# Mutating a minibinder against a bacterial reactive intermediate/imine deaminase

The target was a bacterial reactive intermediate/imine deaminase.

Target sequence: MSKKIEINTSDAPSAIGAYSQAVKVRDFIFISGQIPLNPKTMQVVGDSIKDQISQVLKNINSIAMASDANINDCIKITVYLTDLDCFQDVNIAMGSFFKKPYPARAAVEVSKLPKDVKIEMDAILYVGD

Starting binder: GDGDDGDDEELSEEDQEILQEAMEQLREAEEARDAAAAQKIIADFVAKYPEKPNLVEWFNLLADIYLEPLKR

A model of the two together, with the target as the first chain:
Amino acid sequence: MSKKIEINTSDAPSAIGAYSQAVKVRDFIFISGQIPLNPKTMQVVGDSIKDQISQVLKNINSIAMASDANINDCIKITVYLTDLDCFQDVNIAMGSFFKKPYPARAAVEVSKLPKDVKIEMDAILYVGD
Amino acid sequence: GDGDDGDDEELSEEDQEILQEAMEQLREAEEARDAAAAQKIIADFVAKYPEKPNLVEWFNLLADIYLEPLKR
């Protein structure tokens, strides 16, 4: 198994706990679940699902860019929602933001997310040729 | 009518297509590192759809993600 390398940037929310913002192994990058925190204030950006989706995507992209990748290198995204009725908003955001082919995706409803946010996403990126 | 109205409703399929095309243009400007083109695309979009606040809200939120790399 290749040595894992930590990815860390101040442009995304600091890891507060026993996890890294992301780790890279070979050509794969595993991004920890992102919640809609503003990386400078560490506060949730607001109550709107649209605001929260936007900030989650920003956080993922910031972490990707810290490893010389970008969010369009995503091959898998898992979406966690506290209300699956918001899935259509995720679909609008992903369909408008990502270049085809879209990443593989799962979306599930969960009872609760950290800091009572409405959405969390994790991502796997591939940066090989 | 496909049920679109401006009261924080979901985007219509037509509005989603408008959004997708605008984001494609922004992605091209970002890839070219052309900040002036990106700013013009944003200004033109906001000016074109003043009566579609939900569409403009989505656009501004998603466009800001592409603008961050250009500011660096």
């Amino acid at each position: 198994m290749s040595k894992k390398i930590e990815i860390n940037t101040s442009d995304a929310p600091s890891a507060i706990g026993a996890y890294s913002q992301a780790v890279k192994v070979r050509d794969f990058i595993f991004i920890s679940g992102q919640i809609p925190l503003n990386p400078k204030t560490m506060q949730v950006v607001g109550d709107s699902i649209k605001d929260q989706i936007s900030q989650v995507l920003k956080n993922i992209n910031s972490i990707a860019m810290a490893s010389d990748a970008n969010i369009n290198d995503c091959i898998k995204i898992t979406v966690y929602l506290t209300d699956l009725d918001c899935f259509q908003d995720v679909n609008i955001a992903m369909g408008s933001f990502f270049k085809k082919p879209y990443p593989a995706r799962a979306a599930v409803e969960v009872s609760k997310l950290p800091k009572d946010v409405k959405i969390e996403m994790d991502a796997i990126l591939y940066v090989g040729d | 009518g496909d049920g679109d109205d401006g009261d924080d409703e979901e985007l219509s399929e037509e509005d989603q297509e408008i959004l997708q095309e605008a984001m494609e243009q922004l992605r091209e400007a970002e890839e070219a590192r052309d900040a002036a083109a990106a700013q013009k695309i944003i200004a033109d979009f906001v000016a074109k759809y003043p009566e579609k606040p939900n569409l403009v809200e989505w656009f501004n939120l998603l466009a800001d993600i592409y603008l961050e790399p250009l500011k660096r």

All structures and outcomes here were computed, and none was tested experimentally.

## I65V+Y66M

Let's begin in binder helix 4. Ile65 touched the target's Leu57, Lys58 and Phe97, while Tyr66 lay against Phe97 and hydrogen-bonded to its backbone.

The predicted effect of I65V+Y66M on binding was strongly positive, and this variant became the reference, the design to build on. Val65 kept isoleucine's partners and added target Ser54; Met66 touched Phe97 without the hydrogen bond. Elsewhere, binder Glu31 gained a salt bridge to target Lys99. Slimmer side chains may have seated the helix better, though neither mutation can take the credit alone.

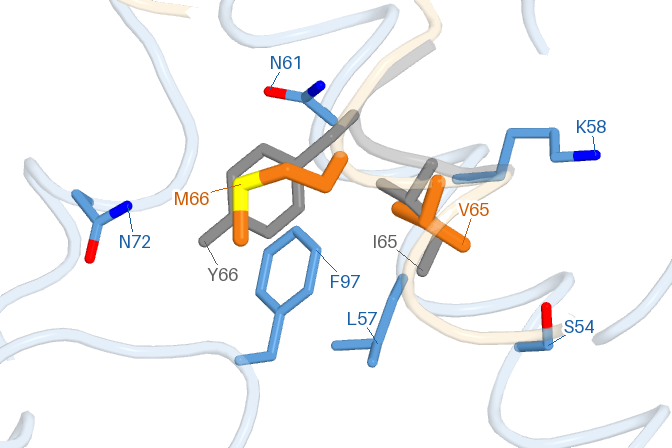
I65V+Y66M near target Ser54, Leu57, Lys58 and Phe97, with old side chains gray, new ones orange and target residues blue. Each close-up shows one of several predicted models, with close polar atoms joined by dashes; a bond that most other predictions lack is treated as absent in the text.

## Q16H+W58Y

Gln16, in binder helix 2, touched target Ile92. Trp58, in helix 4, spanned the target's Lys50, Asp89, Ile92 and Ala93.

In the Q16H+W58Y variant, predicted recognition of the target was poorer than in the reference. His16 still met Ile92. Tyr58 kept Lys50 and Ile92 and hydrogen-bonded to the Asp89 backbone, but lost Ala93. Perhaps the smaller ring covered this patch less well.

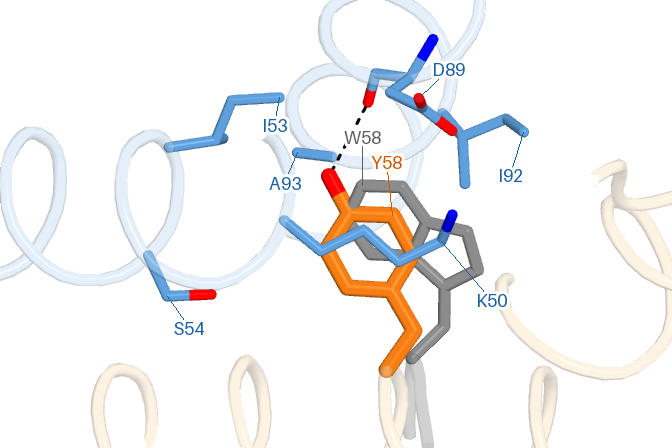
W58Y beside target Lys50, Asp89, Ile92 and Ala93.

## E57F+W58F

Here the binder's Trp58 changed alongside Glu57, which formed a salt bridge with target Lys50 but sat near the like-charged Asp51.

Relative to the reference, E57F+W58F seemed to disfavor complex formation in the model. Phe57 merely rested against Lys50, and Phe58 reached only Lys50 and Ile92. Binder Asn54 also lost its hydrogen bond to Lys50. Reduced coverage and lost polar partners for that lysine probably contributed.

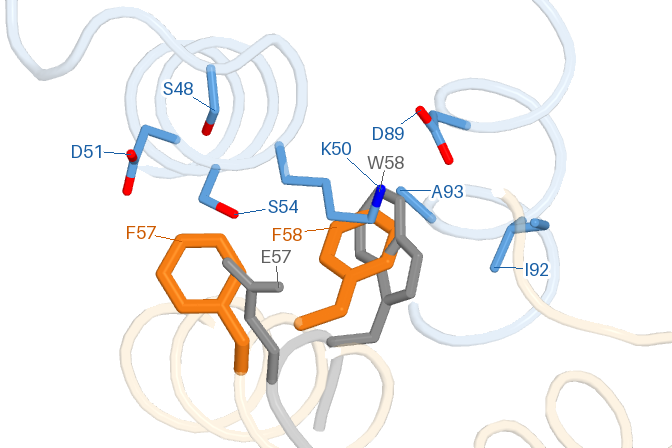
E57F+W58F near target Lys50, Asp51, Ile92 and Ala93.

## D4E+E57S+E68M

The binder's Asp4, in helix 1, and Glu68, in helix 4, had no lasting target contacts. Glu57 was paired with target Lys50.

Following D4E+E57S+E68M, the complex was predicted to be more stable, and this became the reference. Glu4 stayed uninvolved, while Ser57 hydrogen-bonded to Lys50 without bringing a negative charge near target Asp51. Met68 lay across the target's Lys58, Asn61, Ser62 and Met65. That added coverage by a flexible, nonpolar side chain was a plausible source of the gain.

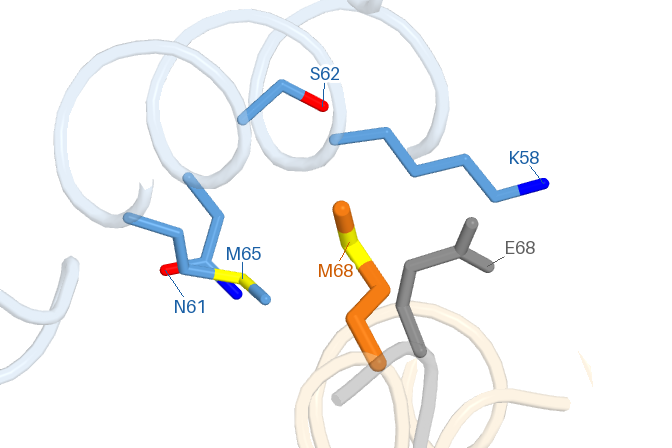
E68M against target Lys58, Asn61, Ser62 and Met65.

## E31F+L62M+D64K

The binder's Glu31 and Asp64 formed salt bridges with target Lys99 and Lys58, respectively. Binder Leu62 touched target Ala93.

The computed effect on binding was negative, so the reference stayed. Met62 extended to target Ser54 and Leu57, but Phe31 found no steady partner and Lys64 only grazed Lys58. Losing both salt bridges, and placing lysine beside lysine, probably outweighed the added contact.

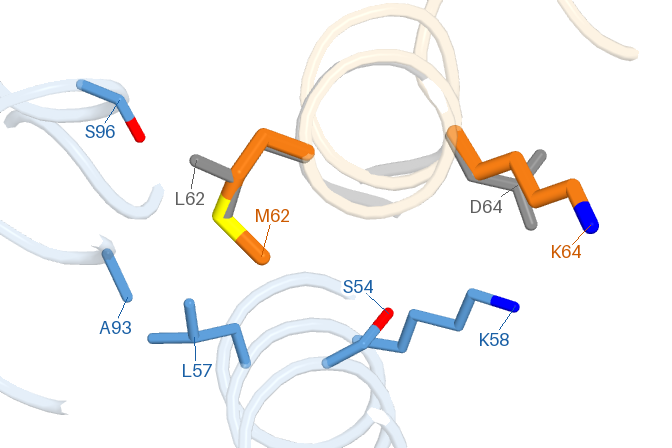
L62M+D64K near target Ser54, Leu57, Lys58 and Ala93.

## Q16Y+Q20L+V65I

In binder helix 2, Gln16 touched target Ile92, and Gln20 touched Gly95 and Ser96. Binder Val65, going back to isoleucine here, met target Ser54, Leu57, Lys58 and Phe97.

This variant was predicted to recognize the target less well than the reference. Tyr16 and Ile65 kept the same partners, Leu20 lost Gly95, and binder Leu61 lost its backbone hydrogen bond to Ser54. The larger isoleucine may have nudged helix 4, but the contacts did not single out a cause.

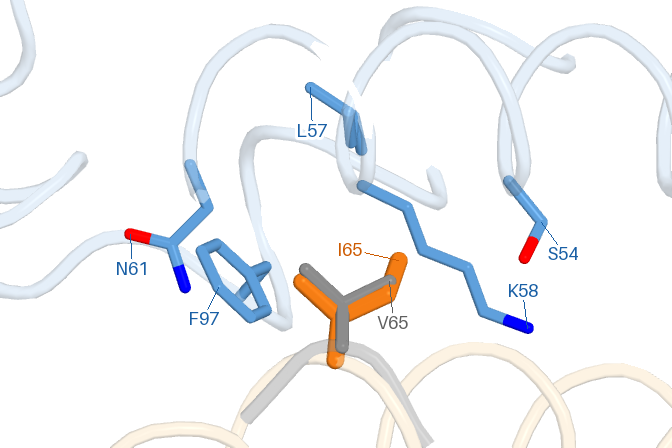
V65I among target Ser54, Leu57, Lys58 and Phe97.

## L19R+N54Q+L61W

The binder's Leu19 touched target Ser96, and its Asn54 hydrogen-bonded to target Lys50. Binder Leu61 rested against target Lys50 and Ser54, with a backbone hydrogen bond to the serine.

In the prediction, these mutations strongly disfavored complex formation relative to the reference. No reliable binding arrangement emerged, so there were no new contacts to interpret. Tryptophan may have crowded the helix 4 face, or arginine may have suited the leucine site poorly.

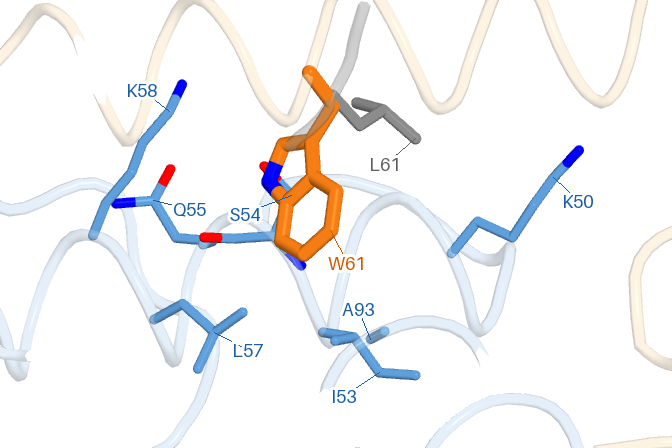
L61W near target Lys50, Ser54 and Leu57, with the variant laid onto the earlier design's pose.

## D7E+D8N

Now to binder helix 1, where Asp7 only brushed target Lys50 and Asp8 had no regular partner.

Following D7E+D8N, the modelled complex was about as stable as the reference, which was retained. Glu7 skimmed the target's Ser48 and Lys50, and Asn8 remained unengaged. Such mild changes at the fringe presumably had little to disturb.

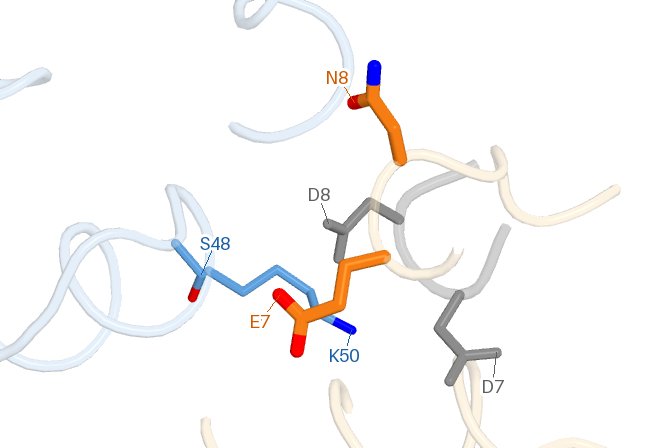
D7E+D8N near target Ser48 and Lys50.

## Q20R+Q39K

Binder Gln20 lay against target Gly95 and Ser96, whereas Gln39, in helix 3, made no lasting contact.

The expected effect on binding was roughly neutral, and the reference stood. Arg20 made only glancing contact with the target's Gly95, Ser96 and Tyr102, and Lys39 stayed uninvolved. Binder Glu10 gained a hydrogen bond to target Gln88. Position 20 apparently tolerated another long, polar side chain.

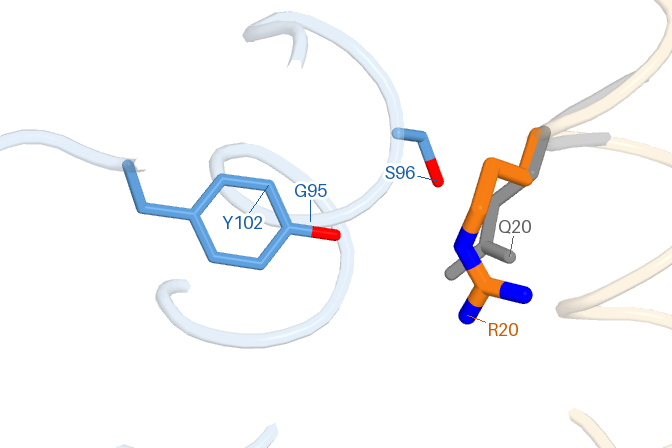
Q20R near target Gly95, Ser96 and Tyr102.

## D8A+L19F

This variant changed the binder's unengaged Asp8 and its Leu19, which sat against target Ser96.

Predicted recognition of the target was poorer than in the reference. Ala8 made no steady contact, yet Phe19 touched both Ile92 and Ser96, and binder Met23 and Leu62 gained contact with target Phe97. The contacts did not explain the decline, a reminder that touching more need not mean fitting better.

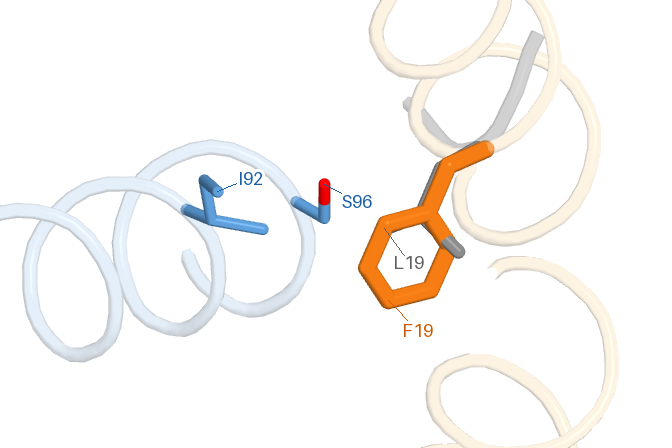
L19F beside target Ile92 and Ser96.

## E10S+L19A+R27I

Glu10, in a binder loop, touched target Gln88, and Leu19 touched Ser96. Arg27, in binder helix 2, hydrogen-bonded to the backbone of target Phe97 and lay alongside Lys99.

Against the reference, this combination seemed to disfavor the modelled complex heavily. Ser10 kept Gln88, but Ala19 lost its contact, and binder Gln20 let go of Ser96. Ile27 still touched Lys99, but its side chain could not donate a hydrogen bond. Helix 2 had probably lost both packing and a polar anchor.

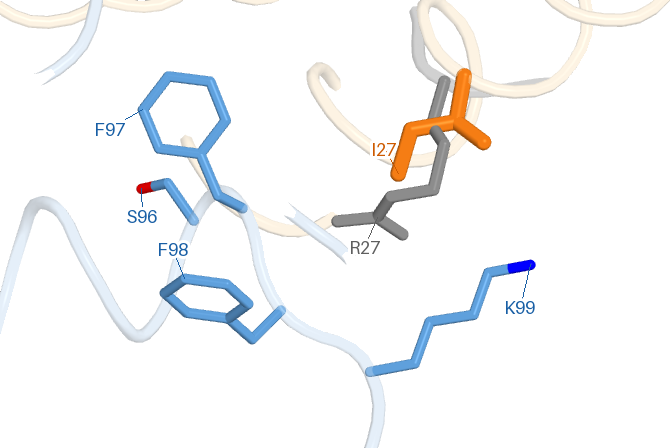
R27I near target Ser96, Phe97, Phe98 and Lys99.

## R27E+E31L+L62M

Binder Arg27 held the target's Phe97 backbone, Glu31 paired with target Lys99, and Leu62 touched target Ala93.

Following these mutations, the complex was predicted to be less stable than the reference. Glu27 took over the Lys99 salt bridge as Leu31 disengaged, but the backbone hydrogen bond disappeared. Met62 spread to the target's Ser54, Leu57, Ser96 and Phe97, while binder Leu19 and Gln20 lost their contacts. A relocated salt bridge apparently could not make up for a loosened helix 2.

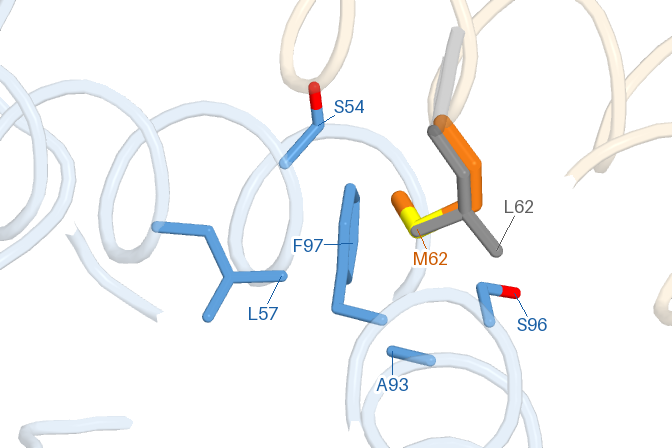
L62M among target Ser54, Leu57, Ala93, Ser96 and Phe97.

## E10P+V46K+S57E

The binder's Glu10 touched target Gln88, its Val46 in helix 3 had no steady partner, and its Ser57 hydrogen-bonded to target Lys50.

The predicted effect on binding was about neutral, leaving the reference in place. Pro10 kept Gln88, and Lys46 stayed unengaged. Glu57 restored the Lys50 salt bridge, along with the proximity to target Asp51. Notice that this reversed part of D4E+E57S+E68M at no evident cost, which hinted that Met68 mattered more to that gain.

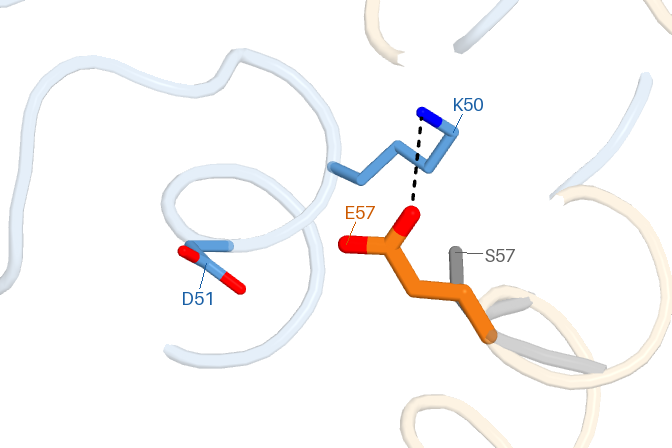
S57E beside target Lys50 and Asp51.

## Q16R+R27A+M68F

Binder Gln16 touched target Ile92, and Arg27 engaged Phe97 and Lys99. Binder Met68 covered the target's Lys58, Asn61, Ser62 and Met65.

In this variant, computed recognition fell far below that of the reference. Arg16 kept Ile92, but Ala27 had no lasting contact. Phe68 touched target Asp11 and Lys58, abandoning methionine's other partners. The missing arginine anchor and a rigid ring's poorer fit could both have contributed.

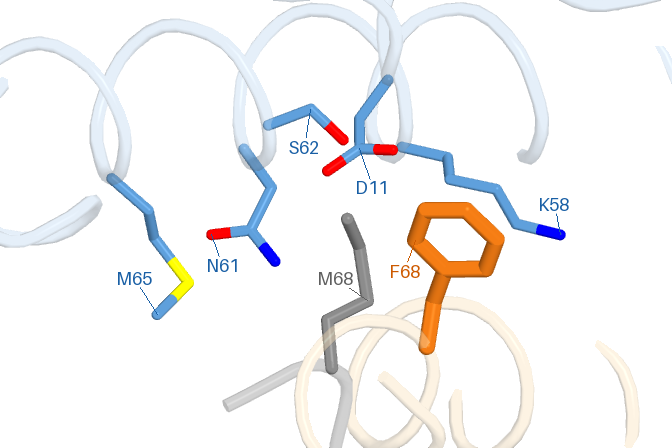
M68F near target Asp11, Lys58, Asn61, Ser62 and Met65.

## E10D+L62E+V65A

The binder's Glu10 met target Gln88, and Leu62 met Ala93. Binder Val65 sat among target Ser54, Leu57, Lys58 and Phe97.

Relative to the reference, the prediction was that these mutations greatly disfavored complex formation. The binder adopted a different pose, with Asp10 disengaged, Glu62 hydrogen-bonded to target Ser96, and Ala65 against Ser96 and Phe97. Adding charge to a nonpolar face while shrinking its valine probably undermined the original seating.

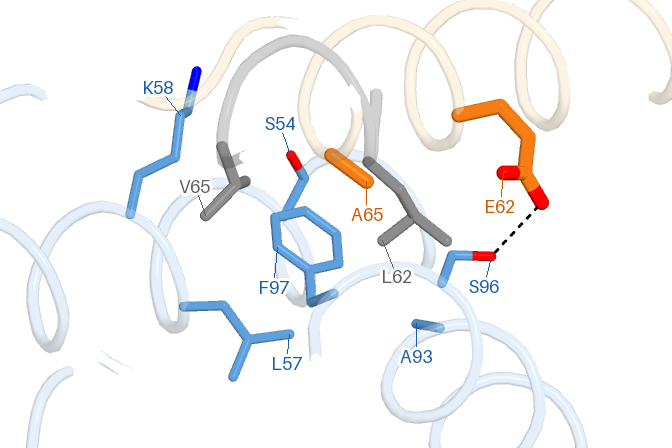
L62E+V65A near target Leu57, Ala93, Ser96 and Phe97.

## M23Y+W58V+P69Y

Binder Met23, in helix 2, touched target Ser96, and Pro69, in helix 4, touched target Met65. Binder Trp58 stretched from target Lys50 to Ala93.

Following M23Y+W58V+P69Y, the complex was predicted to be much less stable than the reference. The binder could not be placed with any certainty. Valine was probably too small to replace tryptophan's broad surface, although either tyrosine could also have interfered.

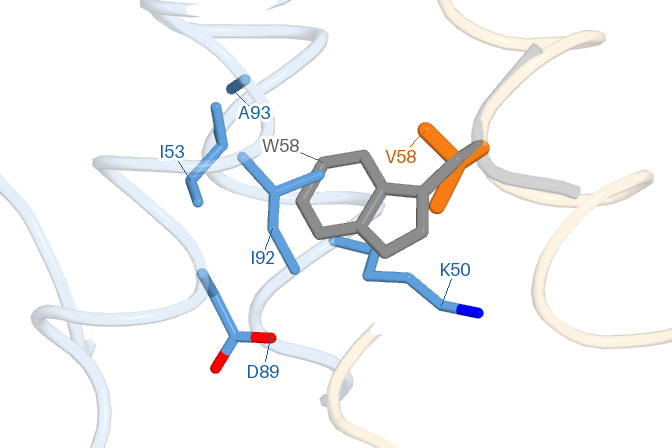
W58V near target Lys50, Asp89, Ile92 and Ala93, with the variant laid onto the earlier design's pose.

## S57A+W58Q+P69I

The binder's Ser57 hydrogen-bonded to target Lys50, Trp58 covered Lys50, Asp89, Ile92 and Ala93, and Pro69 touched target Met65.

The modelled effect on binding was strongly negative, and the reference held. Ala57 disengaged, Gln58 kept only Lys50, and Ile69 met target Phe97 instead of Met65. Binder Asn54 lost its Lys50 hydrogen bond, and Leu11 lost target Ile92. Once again, removing the large tryptophan ring was a likely contributor.

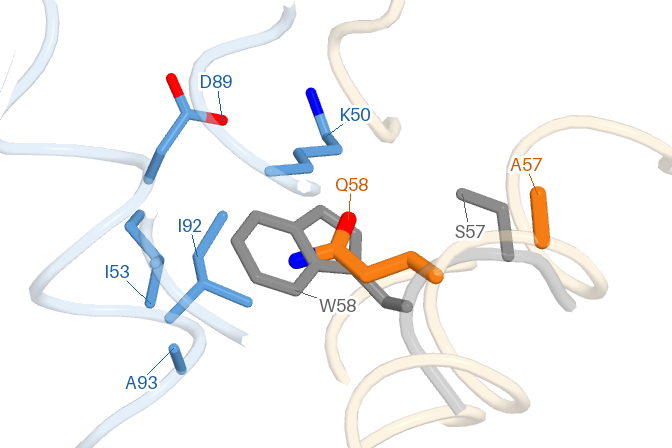
S57A+W58Q near target Lys50, Asp89, Ile92 and Ala93.

## The overall best design

The best design carried I65V+Y66M and D4E+E57S+E68M. It was predicted to bind far better than the starting binder, with a confidently modelled interface.

Final binder: GDGEDGDDEELSEEDQEILQEAMEQLREAEEARDAAAAQKIIADFVAKYPEKPNLVSWFNLLADVMLMPLKR

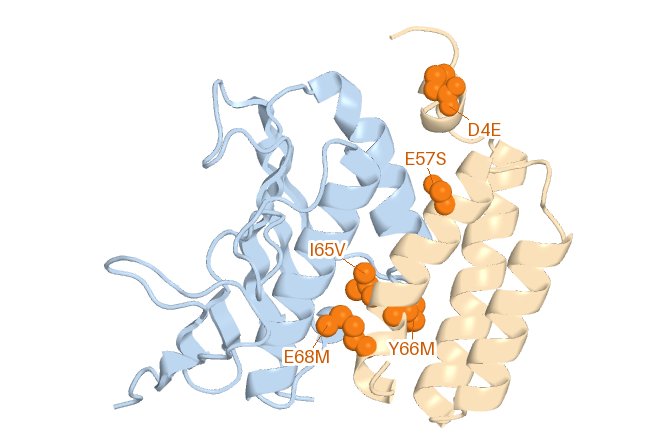
The whole final complex, with the target pale blue, the binder pale orange and side chains that differ from the start as orange spheres.

So what did this target want? Because mutations came in groups, the lessons for single positions are inferences.

The predictions favored a largely nonpolar face on binder helix 4. Tryptophan at 58 covered target Lys50, Asp89, Ile92 and Ala93, and every variant replacing it fared worse. Leucines at 61 and 62 met target Ser54 and Ala93, respectively. Compact Val65 and flexible Met66 suited target Phe97, while Met68 extended the interface to target Asn61, Ser62 and Met65.

Around that face, the predictions favored polar partners for the target's lysines: binder Asn54 and either serine or glutamate at 57 for Lys50, Asp64 for Lys58, and Glu31 for Lys99. On binder helix 2, they favored Leu19 and Met23 against target Ser96, with Arg27 donating a hydrogen bond to the Phe97 backbone. Binder positions 7, 8, 10, 20, 39 and 46 tolerated at least some change.

The changes to avoid, on these predictions, were shrinking the binder's Trp58, replacing its Arg27, removing the acids that paired with target lysines 58 and 99, and putting charge at 62. Extra bulk at binder positions 19, 61, 62 or 65 also accompanied poorer predicted binding, even when it touched more of the target.